Interviewer: The target is an aspartate/glutamate racemase family protein from Bacteroides uniformis: MEKIGILMLKTFFPRIIGDIGNLDTFEFPVKRVIVNNATSKNVVKTSDNNLIDDFIREAKQLETEGVKAITTSCGFLARFQNEIVKHLSIPFFSSSLLLIPLIQEMIGDKTIAILTVRKQTLSEECFSSIKRPFNAVVYGMEGTHFSDIYVDNHTDLDVDEARDDIFKVIDKLLEENTNIGAILFECTNMAPFSQDVITKYQLPVFDICSLVRMMNNVI

The starting design is a 68-residue minibinder: MTKVEQYKAQIQALKEERNRLKAQLDALGGRDKARSAELERQMNEVRLKRKALLDKLDAEKERVAEQQ

This is the structural model for those sequences.
């Protein structure tokens, strides 16, 4: 039986193995529901707050269907974390951004490098549930093929180019910052590349799928 | 050739052009900043052309699907 429910954006871009939306990513069953009014455009590009009721309604339906925890397919929904969790009796973890306090404790005074799909629109509200101070830099995928696919919802993904795009952004952030202790993928579509990044850079990489696996083991 | 096939072919040609530019950039290994910046500019122009074709491809796929 499914223990974790996933609130999915309505998207047409491919979800490769390792993406939270791919049926083969997890060795345990999960229940996915599409929130039909929620698109990459109105969640990531325009940050439309009118969607919160749709997410609450679908989350409560998943809870009624017997899931024991709920997550989302888009880290920008972290801005709804505090409000959505109030309506549920089960844990709600909107985003890998919720890992920030834990990561900061594990790396001491080093810096968390947060990769987001779109820095331009990743607002302070996405961090509003994080109550402790943290030391992070934020880098976005603007101007890349990765962004052309996952923000603009296109179907012809070049996996090798998407990987190169992530490497280029990480190369830049490492050149511009000393003392990086960990990488955090805010964007759920980056999870398929976490092992490639771990291998190439020898830094810890945190993503939403790691959090899903941890939660599935404790509920 | 269908319009879908034509757009895919144009996208593939631009992917190959991007790969040639990437190979030149990698071969510099950071040793010529002006040349590297120009190659990156050219790669971005190729990406923008391909993005426009991605829009056309997906619109045409939707149009064809509605006719069926």
């Amino acid at each position: 039986m499914e223990k974790i429910g996933i609130l999915m954006l309505k998207t047409f871009f491919p979800r490769i193995i390792g993406d939270i939306g791919n049926l083969d990513t997890f060795e345990f069953p999960v229940k996915r529901v599409i929130v039909n009014n929620a698109t990459s455009k109105n969640v990531v590009k325009t940050s439309d707050n009118n969607l919160i009721d749709d997410f609450i309604r679908e989350a409560k339906q998943l809870e009624t269907e017997g899931v024991k925890a709920i997550t989302t397919s888009c880290g920008f929904l972290a801005r709804f974390q505090n409000e959505i969790v109030k309506h549920l009796s089960i844990p709600f973890f909107s985003s890998s951004l919720l890992l920030i306090p834990l990561i900061q404790e594990m790396i001491g005074d080093k810096t968390i490098a947060i990769l987001t799909v779109r820095k331009q629109t990743l607002s302070e509200e996405c961090f509003s549930s994080i109550k402790r101070p943290f030391n992070a830099v934020v880098y976005g995928m603007e101007g890349t093929h990765f962004s052309d696919i996952y923000v603009d919802n296109h179907t012809d993904l070049d996996v090798d180019e998407a990987r190169d795009d992530i490497f280029k952004v990480i190369d830049k952030l490492l050149e511009e910052n000393t003392n990086i202790g960990a990488i955090l993928f805010e964007c759920t579509n980056m999870a398929p590349f976490s092992q490639d990044v771990i291998t190439k850079y020898q830094l810890p990489v945190f993503d939403i799928c790691s959090l899903v696996r941890m939660m599935n083991n404790v509920i | 050739m269908t319009k879908v096939e034509q757009y895919k072919a144009q996208i593939q040609a631009l992917k190959e052009e991007r790969n040639r530019l990437k190979a030149q950039l990698d071969a510099l290994g950071g040793r010529d900043k002006a040349r590297s910046a120009e190659l990156e500019r050219q790669m971005n122009e190729v990406r923008l052309k391909r993005k426009a074709l991605l829009d056309k491809l997906d619109a045409e796929k939707e149009r064809v699907a509605e006719q069926q």

Where do they meet?

Designer: On an acidic patch of the target, where helices supply H145, D148, D152, E161 and D164, and loops supply G143, T144, H154 and T155. The binder contributes R18 and K22 from its first helix, and a stretch from R47 to K61 in its second. Residues numbered above 68 always belong to the target. All the structures and binding outcomes we discuss are computed, not measured.

Interviewer: Does R50P, in the second helix, cost us anything in binding?

Designer: Yes, predicted binding falls sharply. The binder's R50 hydrogen-bonds to target H145 and forms a salt bridge with E161, whereas the proline variant has no reliable pose. Proline removes the charge and lacks the backbone NH that a helix needs, so both probably hurt.

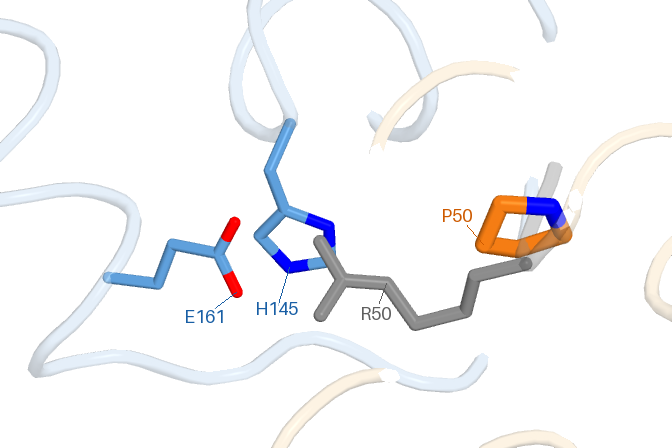
R50P, overlaid on the earlier pose near target H145 and E161, with the old side chain gray, the new one orange and target residues blue. Each close-up shows one of several predicted models, with close polar atoms joined by dashes; a bond that most other predictions lack is treated as absent in the text.

Interviewer: Is I11Y with L57I better, worse or a tie?

Designer: A predicted tie. In the first helix, I11 only grazes target D156, and the larger tyrosine rests against it. Position 57 has no lasting contact either way. Binder D58 trades packing on H154 for a hydrogen bond, while the bonds from R50 to H145 and K61 to T155 disappear. Contacts shift without a net gain, so we keep the starting design.

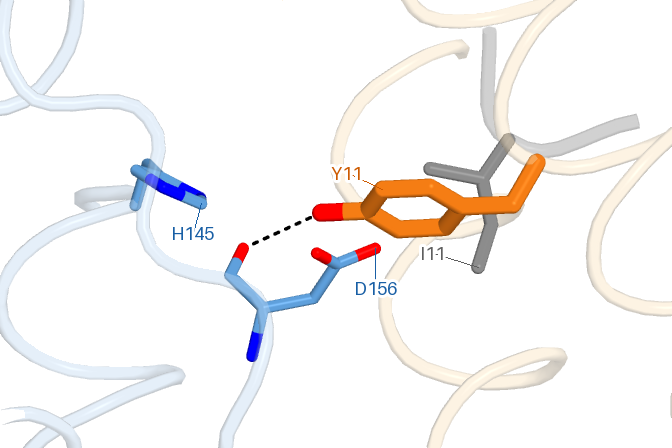
I11Y with target H145 and D156.

Interviewer: Would L54N count as an affinity-maturing mutation?

Designer: No, predicted affinity stays flat. The binder's L54, in the second helix, lies against target H154, and asparagine does too. That suggests a polar residue of similar size can do the job. The design even absorbs the loss of K22's contact with D164, R50's bond to H145 and K51's salt bridge to D148. Leucine stays.

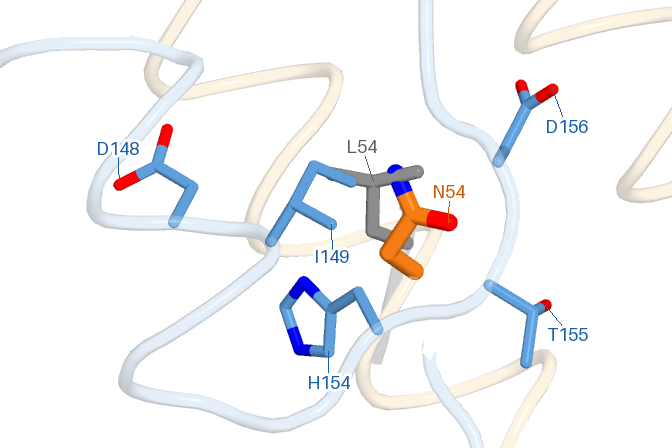
L54N with target D148, I149 and H154 through D156.

Interviewer: Is it true that K22Y would leave binding unaffected?

Designer: Yes, essentially unaffected in the prediction. The binder's K22 leans on target D164 without forming a salt bridge, and tyrosine takes over that contact, so the charge seems dispensable. R50's bond to H145 goes again with little apparent consequence. We keep lysine.

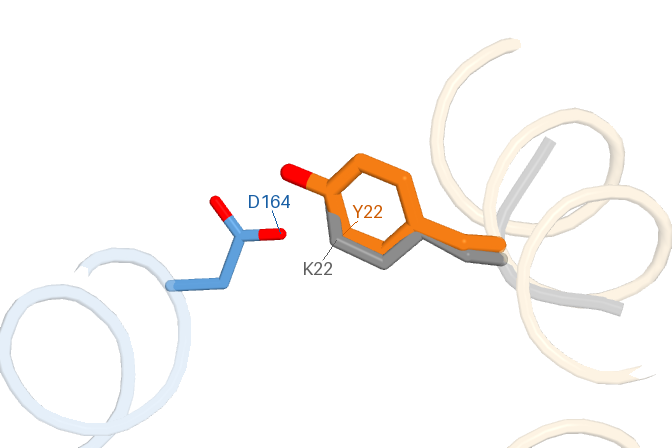
K22Y with target D164.

Interviewer: Compared with the best design so far, does R18A improve binding?

Designer: No, predicted binding declines. The binder's R18 reaches from the first helix to lie against target E161 and pair with D164. Alanine is too short and has no charge, and it holds no contact. The contacts from K22 to D164, R50 to H145 and K51's bridge to D148 also go. Those same losses are tolerated with L54N, which points to the arginine's own interactions as the cost.

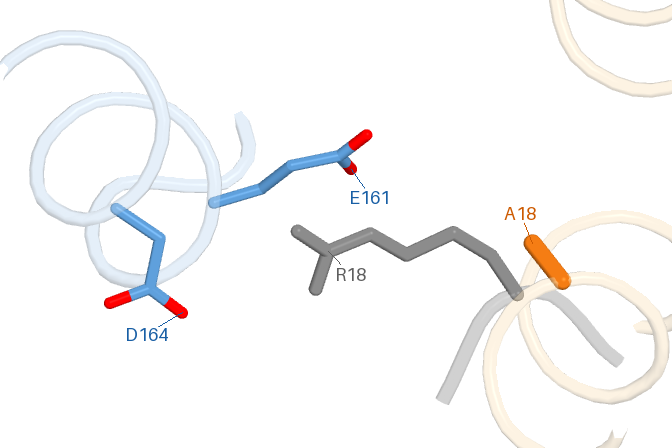
R18A with target E161 and D164.

Interviewer: Is there any binding cost to K61S?

Designer: No cost; binding is expected to hold. The binder's K61, late in the second helix, hydrogen-bonds to target T155, and the shorter serine loses that contact. The bond probably contributes little, as is common for a flexible lysine at the edge of an interface. With no gain, the starting design remains our reference.

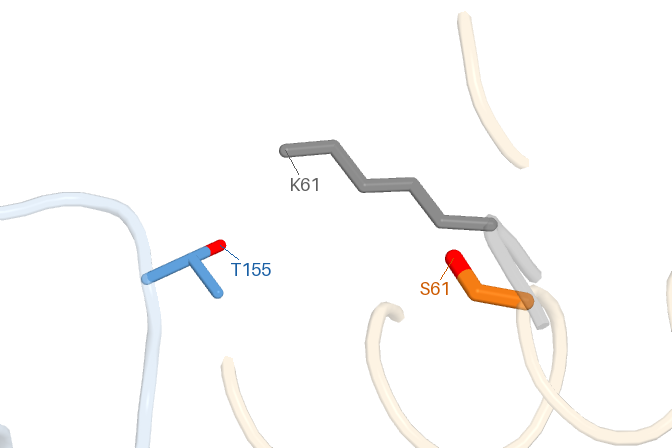
K61S with target T155.

Interviewer: How would you tag R18L: better, worse or tie?

Designer: Worse, and by a wide predicted margin. Arginine's contacts with target E161 and D164 give way to no dependable binding arrangement at all. Leucine offers bulk but cannot pair with a carboxylate, so, taken with alanine, it suggests this spot needs the positive charge. The contacts don't explain why leucine fares worse than alanine.

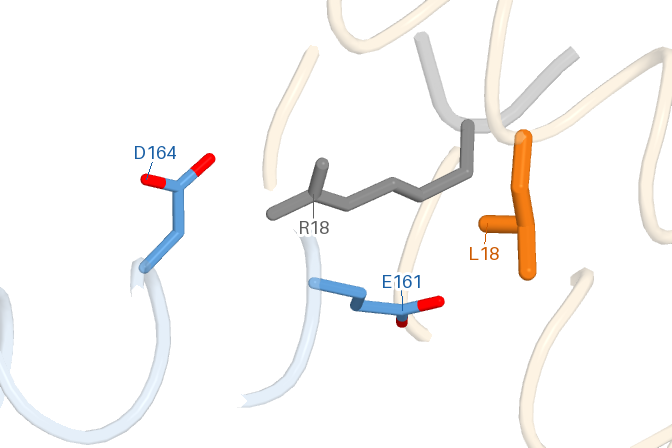
R18L with target E161 and D164.

Interviewer: Would N44R with L54F mature affinity?

Designer: No, the pair erodes predicted affinity. In the second helix, N44 brushes target G143, while arginine there finds no stable partner. Phenylalanine at 54 keeps H154 and adds D156, and binder K51 now touches H154. However, D58 stops packing against H154 and K61 lets go of T155. The ring may crowd this target loop, but the trial can't separate the two mutations.

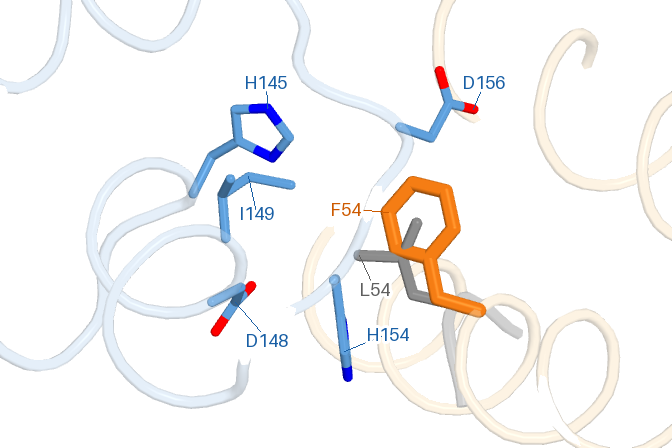
L54F with target H145, D148, I149, H154 and D156.

Interviewer: Is it true that R47K would make no difference to binding?

Designer: No, predicted binding drops steeply. The binder's R47, in the second helix, hydrogen-bonds to the backbone of target G143, lies against G143 and T144, and forms a salt bridge with D148. With lysine, the binder has no convincing placement. Since the charge is preserved, the likely difference is arginine's longer reach and flat guanidinium group, which can engage a backbone carbonyl and a carboxylate together.

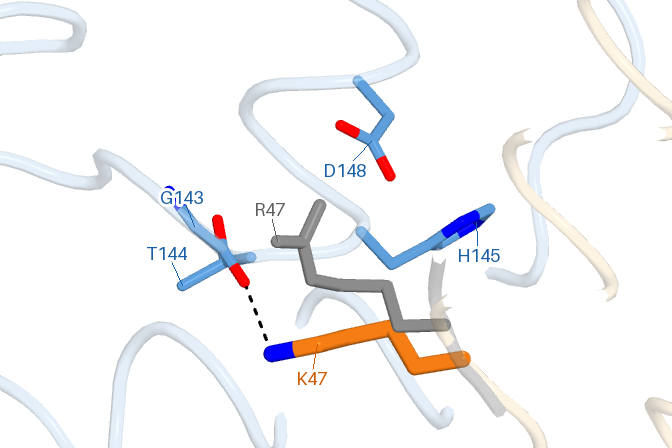
R47K with target G143, T144, H145 and D148.

Interviewer: Does R18E with R47M improve on the best design so far?

Designer: No, predicted binding is far weaker, and the pose is uncertain. Glutamate puts a negative charge where binder R18 meets the target's acidic E161 and D164. Methionine is long, but cannot replace R47's bond to G143 or its bridge to D148. Either mutation could plausibly do the damage.

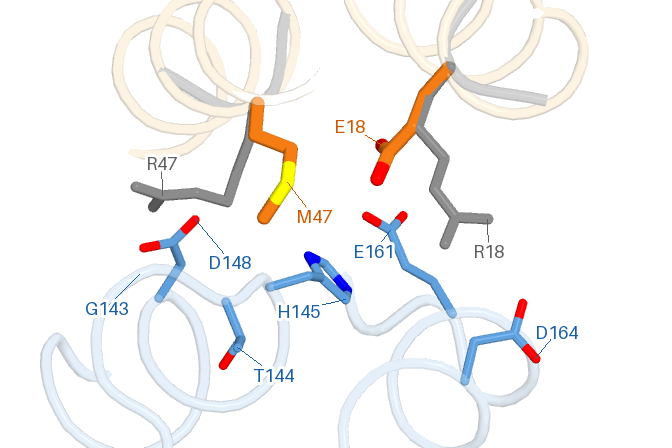
R47M and R18E, overlaid on the earlier pose near target G143 through H145, D148, E161 and D164.

Interviewer: Do we lose any binding with R47K and K51R together?

Designer: Yes, the predicted loss is large. The binder's K51, one turn beyond R47, normally rests on target D148 and forms salt bridges with D148 and D152. Swapping the arginine and lysine preserves total charge, yet yields no trustworthy pose. R47K alone already does that, so we learn only that K51R doesn't rescue it.

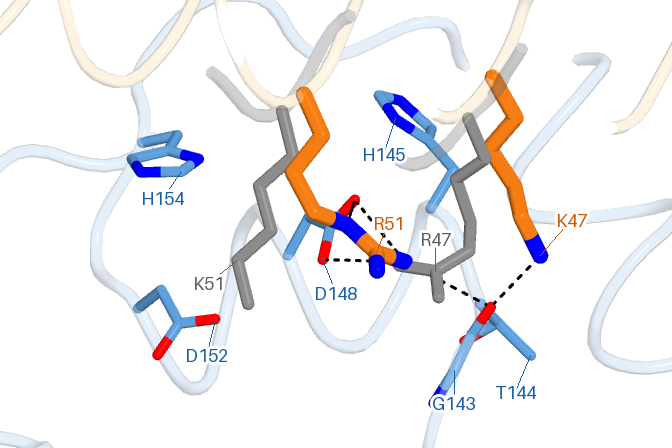
R47K and K51R with target G143 through H145, D148, D152 and H154.

Interviewer: Better, worse or tie for D55V with E66A?

Designer: Better, by prediction. In the second helix, D55 hydrogen-bonds to target H154, and valine packs against that histidine instead. Position 66, near the binder's end, has no persistent contact before or after. Binder R50 gains a salt bridge to D158, L54 reaches D156, and D58 gains a hydrogen bond to H154.

Valine may seat the helix more snugly against the loop, and both mutations remove negative charge from a binder facing an acidic patch. Neither can take the credit alone. Both carry forward in the new best design so far.

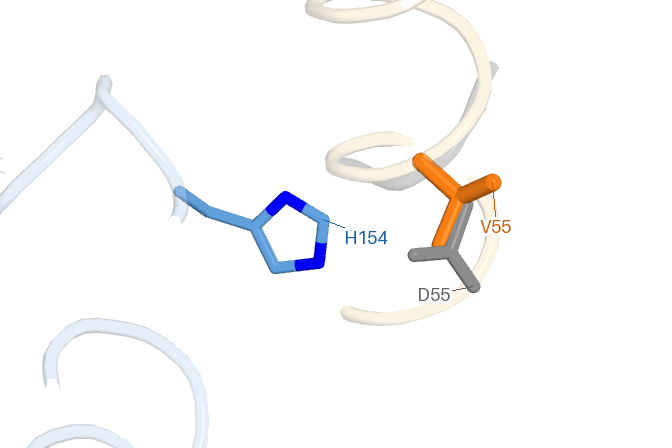
D55V with target H154.

Interviewer: On that design, is L54K with D58E affinity-maturing?

Designer: No, it erodes predicted affinity severely. Binder L54 now nestles against target I149, H154 and D156, and lysine retains only D156. D58 packs against and hydrogen-bonds to H154 and T155, including T155's backbone, but glutamate hardly reaches T155. Although K51 picks up H154, the contacts from R50 to D158, V55 to H154 and K61 to T155 vanish. Longer side chains seem to spoil the close fit with this loop, though the blame can't be divided.

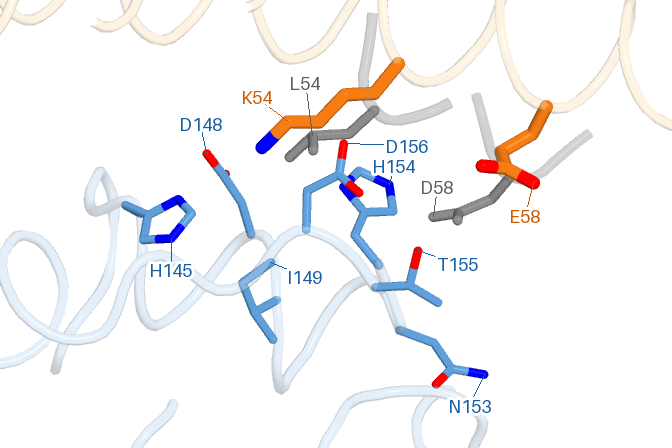
L54K and D58E with target H145, D148, I149 and N153 through D156.

Interviewer: Is it true that R50K would leave binding where it is?

Designer: No, predicted binding rises. In the best design so far, R50 forms salt bridges with target D158 and E161. Lysine keeps E161, gives up D158 and settles against H145, while binder R18 adds packing against D164. The slimmer side chain may fit better while still supplying the charge. So the same swap has opposite effects at 47 and 50. R50K carries forward alongside D55V and E66A.

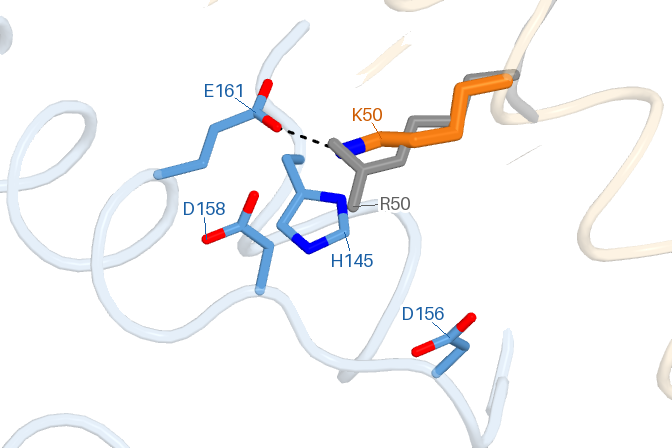
R50K with target H145, D156, D158 and E161.

Interviewer: Against that design, does K50M with L54W bind better?

Designer: No, predicted binding declines sharply, leaving no credible pose. Methionine resembles the binder's K50 in shape but cannot form its salt bridge with target E161. Tryptophan is much bulkier than the leucine that fits against I149, H154 and D156. Lost charge, crowding or both could be responsible.

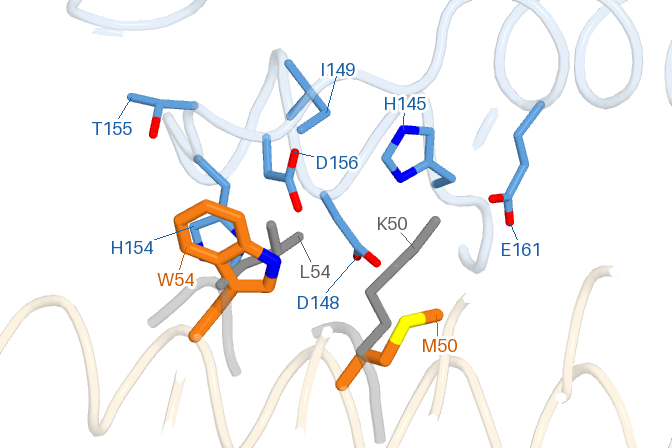
L54W and K50M with target H145, D148, I149, H154 through D156 and E161.

Interviewer: Does I11R with R47T cost us binding?

Designer: Yes, a great deal in the prediction. Where binder I11 skims target D156, arginine packs against it and forms salt bridges with D156 and D158. But threonine at 47 loses the contacts with G143, T144, H145 and D148, and merely brushes E161. K22 also leaves D164, K50 leaves H145, and K51 loses its bridge to D152. Given R47K's result, losing R47 is the likely cause, and the new bridges don't compensate.

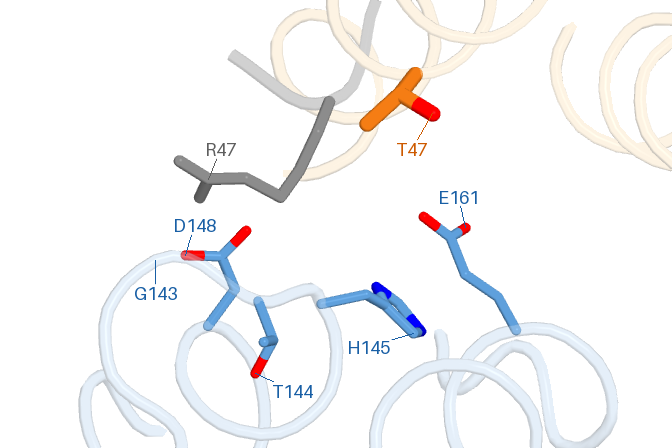
R47T with target G143 through H145, D148 and E161.

Interviewer: Which design comes out best overall?

Designer: The one with R50K, D55V and E66A. It is predicted to bind far better than the starting design, with a confidently modelled interface.

Its sequence is: MTKVEQYKAQIQALKEERNRLKAQLDALGGRDKARSAELERQMNEVRLKKKALLVKLDAEKERVAAQQ

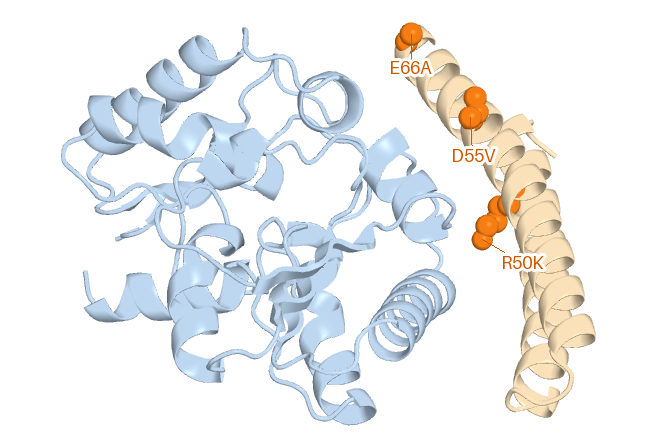
The final complex, with the target pale blue, the binder pale orange and side chains that differ from the start as orange spheres.

Interviewer: What does this target want from a binder?

Designer: The predictions favor precisely placed positive charges: arginine at binder position 47 for the target's G143 backbone and D148, arginine at 18 for D164, and lysine at 50 for H145 and E161. K51 pairs with D148 and D152, though it is never changed alone.

Against the target's H154 to D156 loop, they favor compact side chains: leucine at 54, valine at 55 and aspartate at 58. That evidence comes mostly from paired mutations, and valine's benefit is seen only together with E66A. Binder positions 11, 22, 57 and 61 look more forgiving.

They argue against replacing R47, even with lysine, removing the positive charge at 18 or 50, or putting proline in the second helix. Less certainly, they disfavor longer or bulkier side chains at 54 and 58.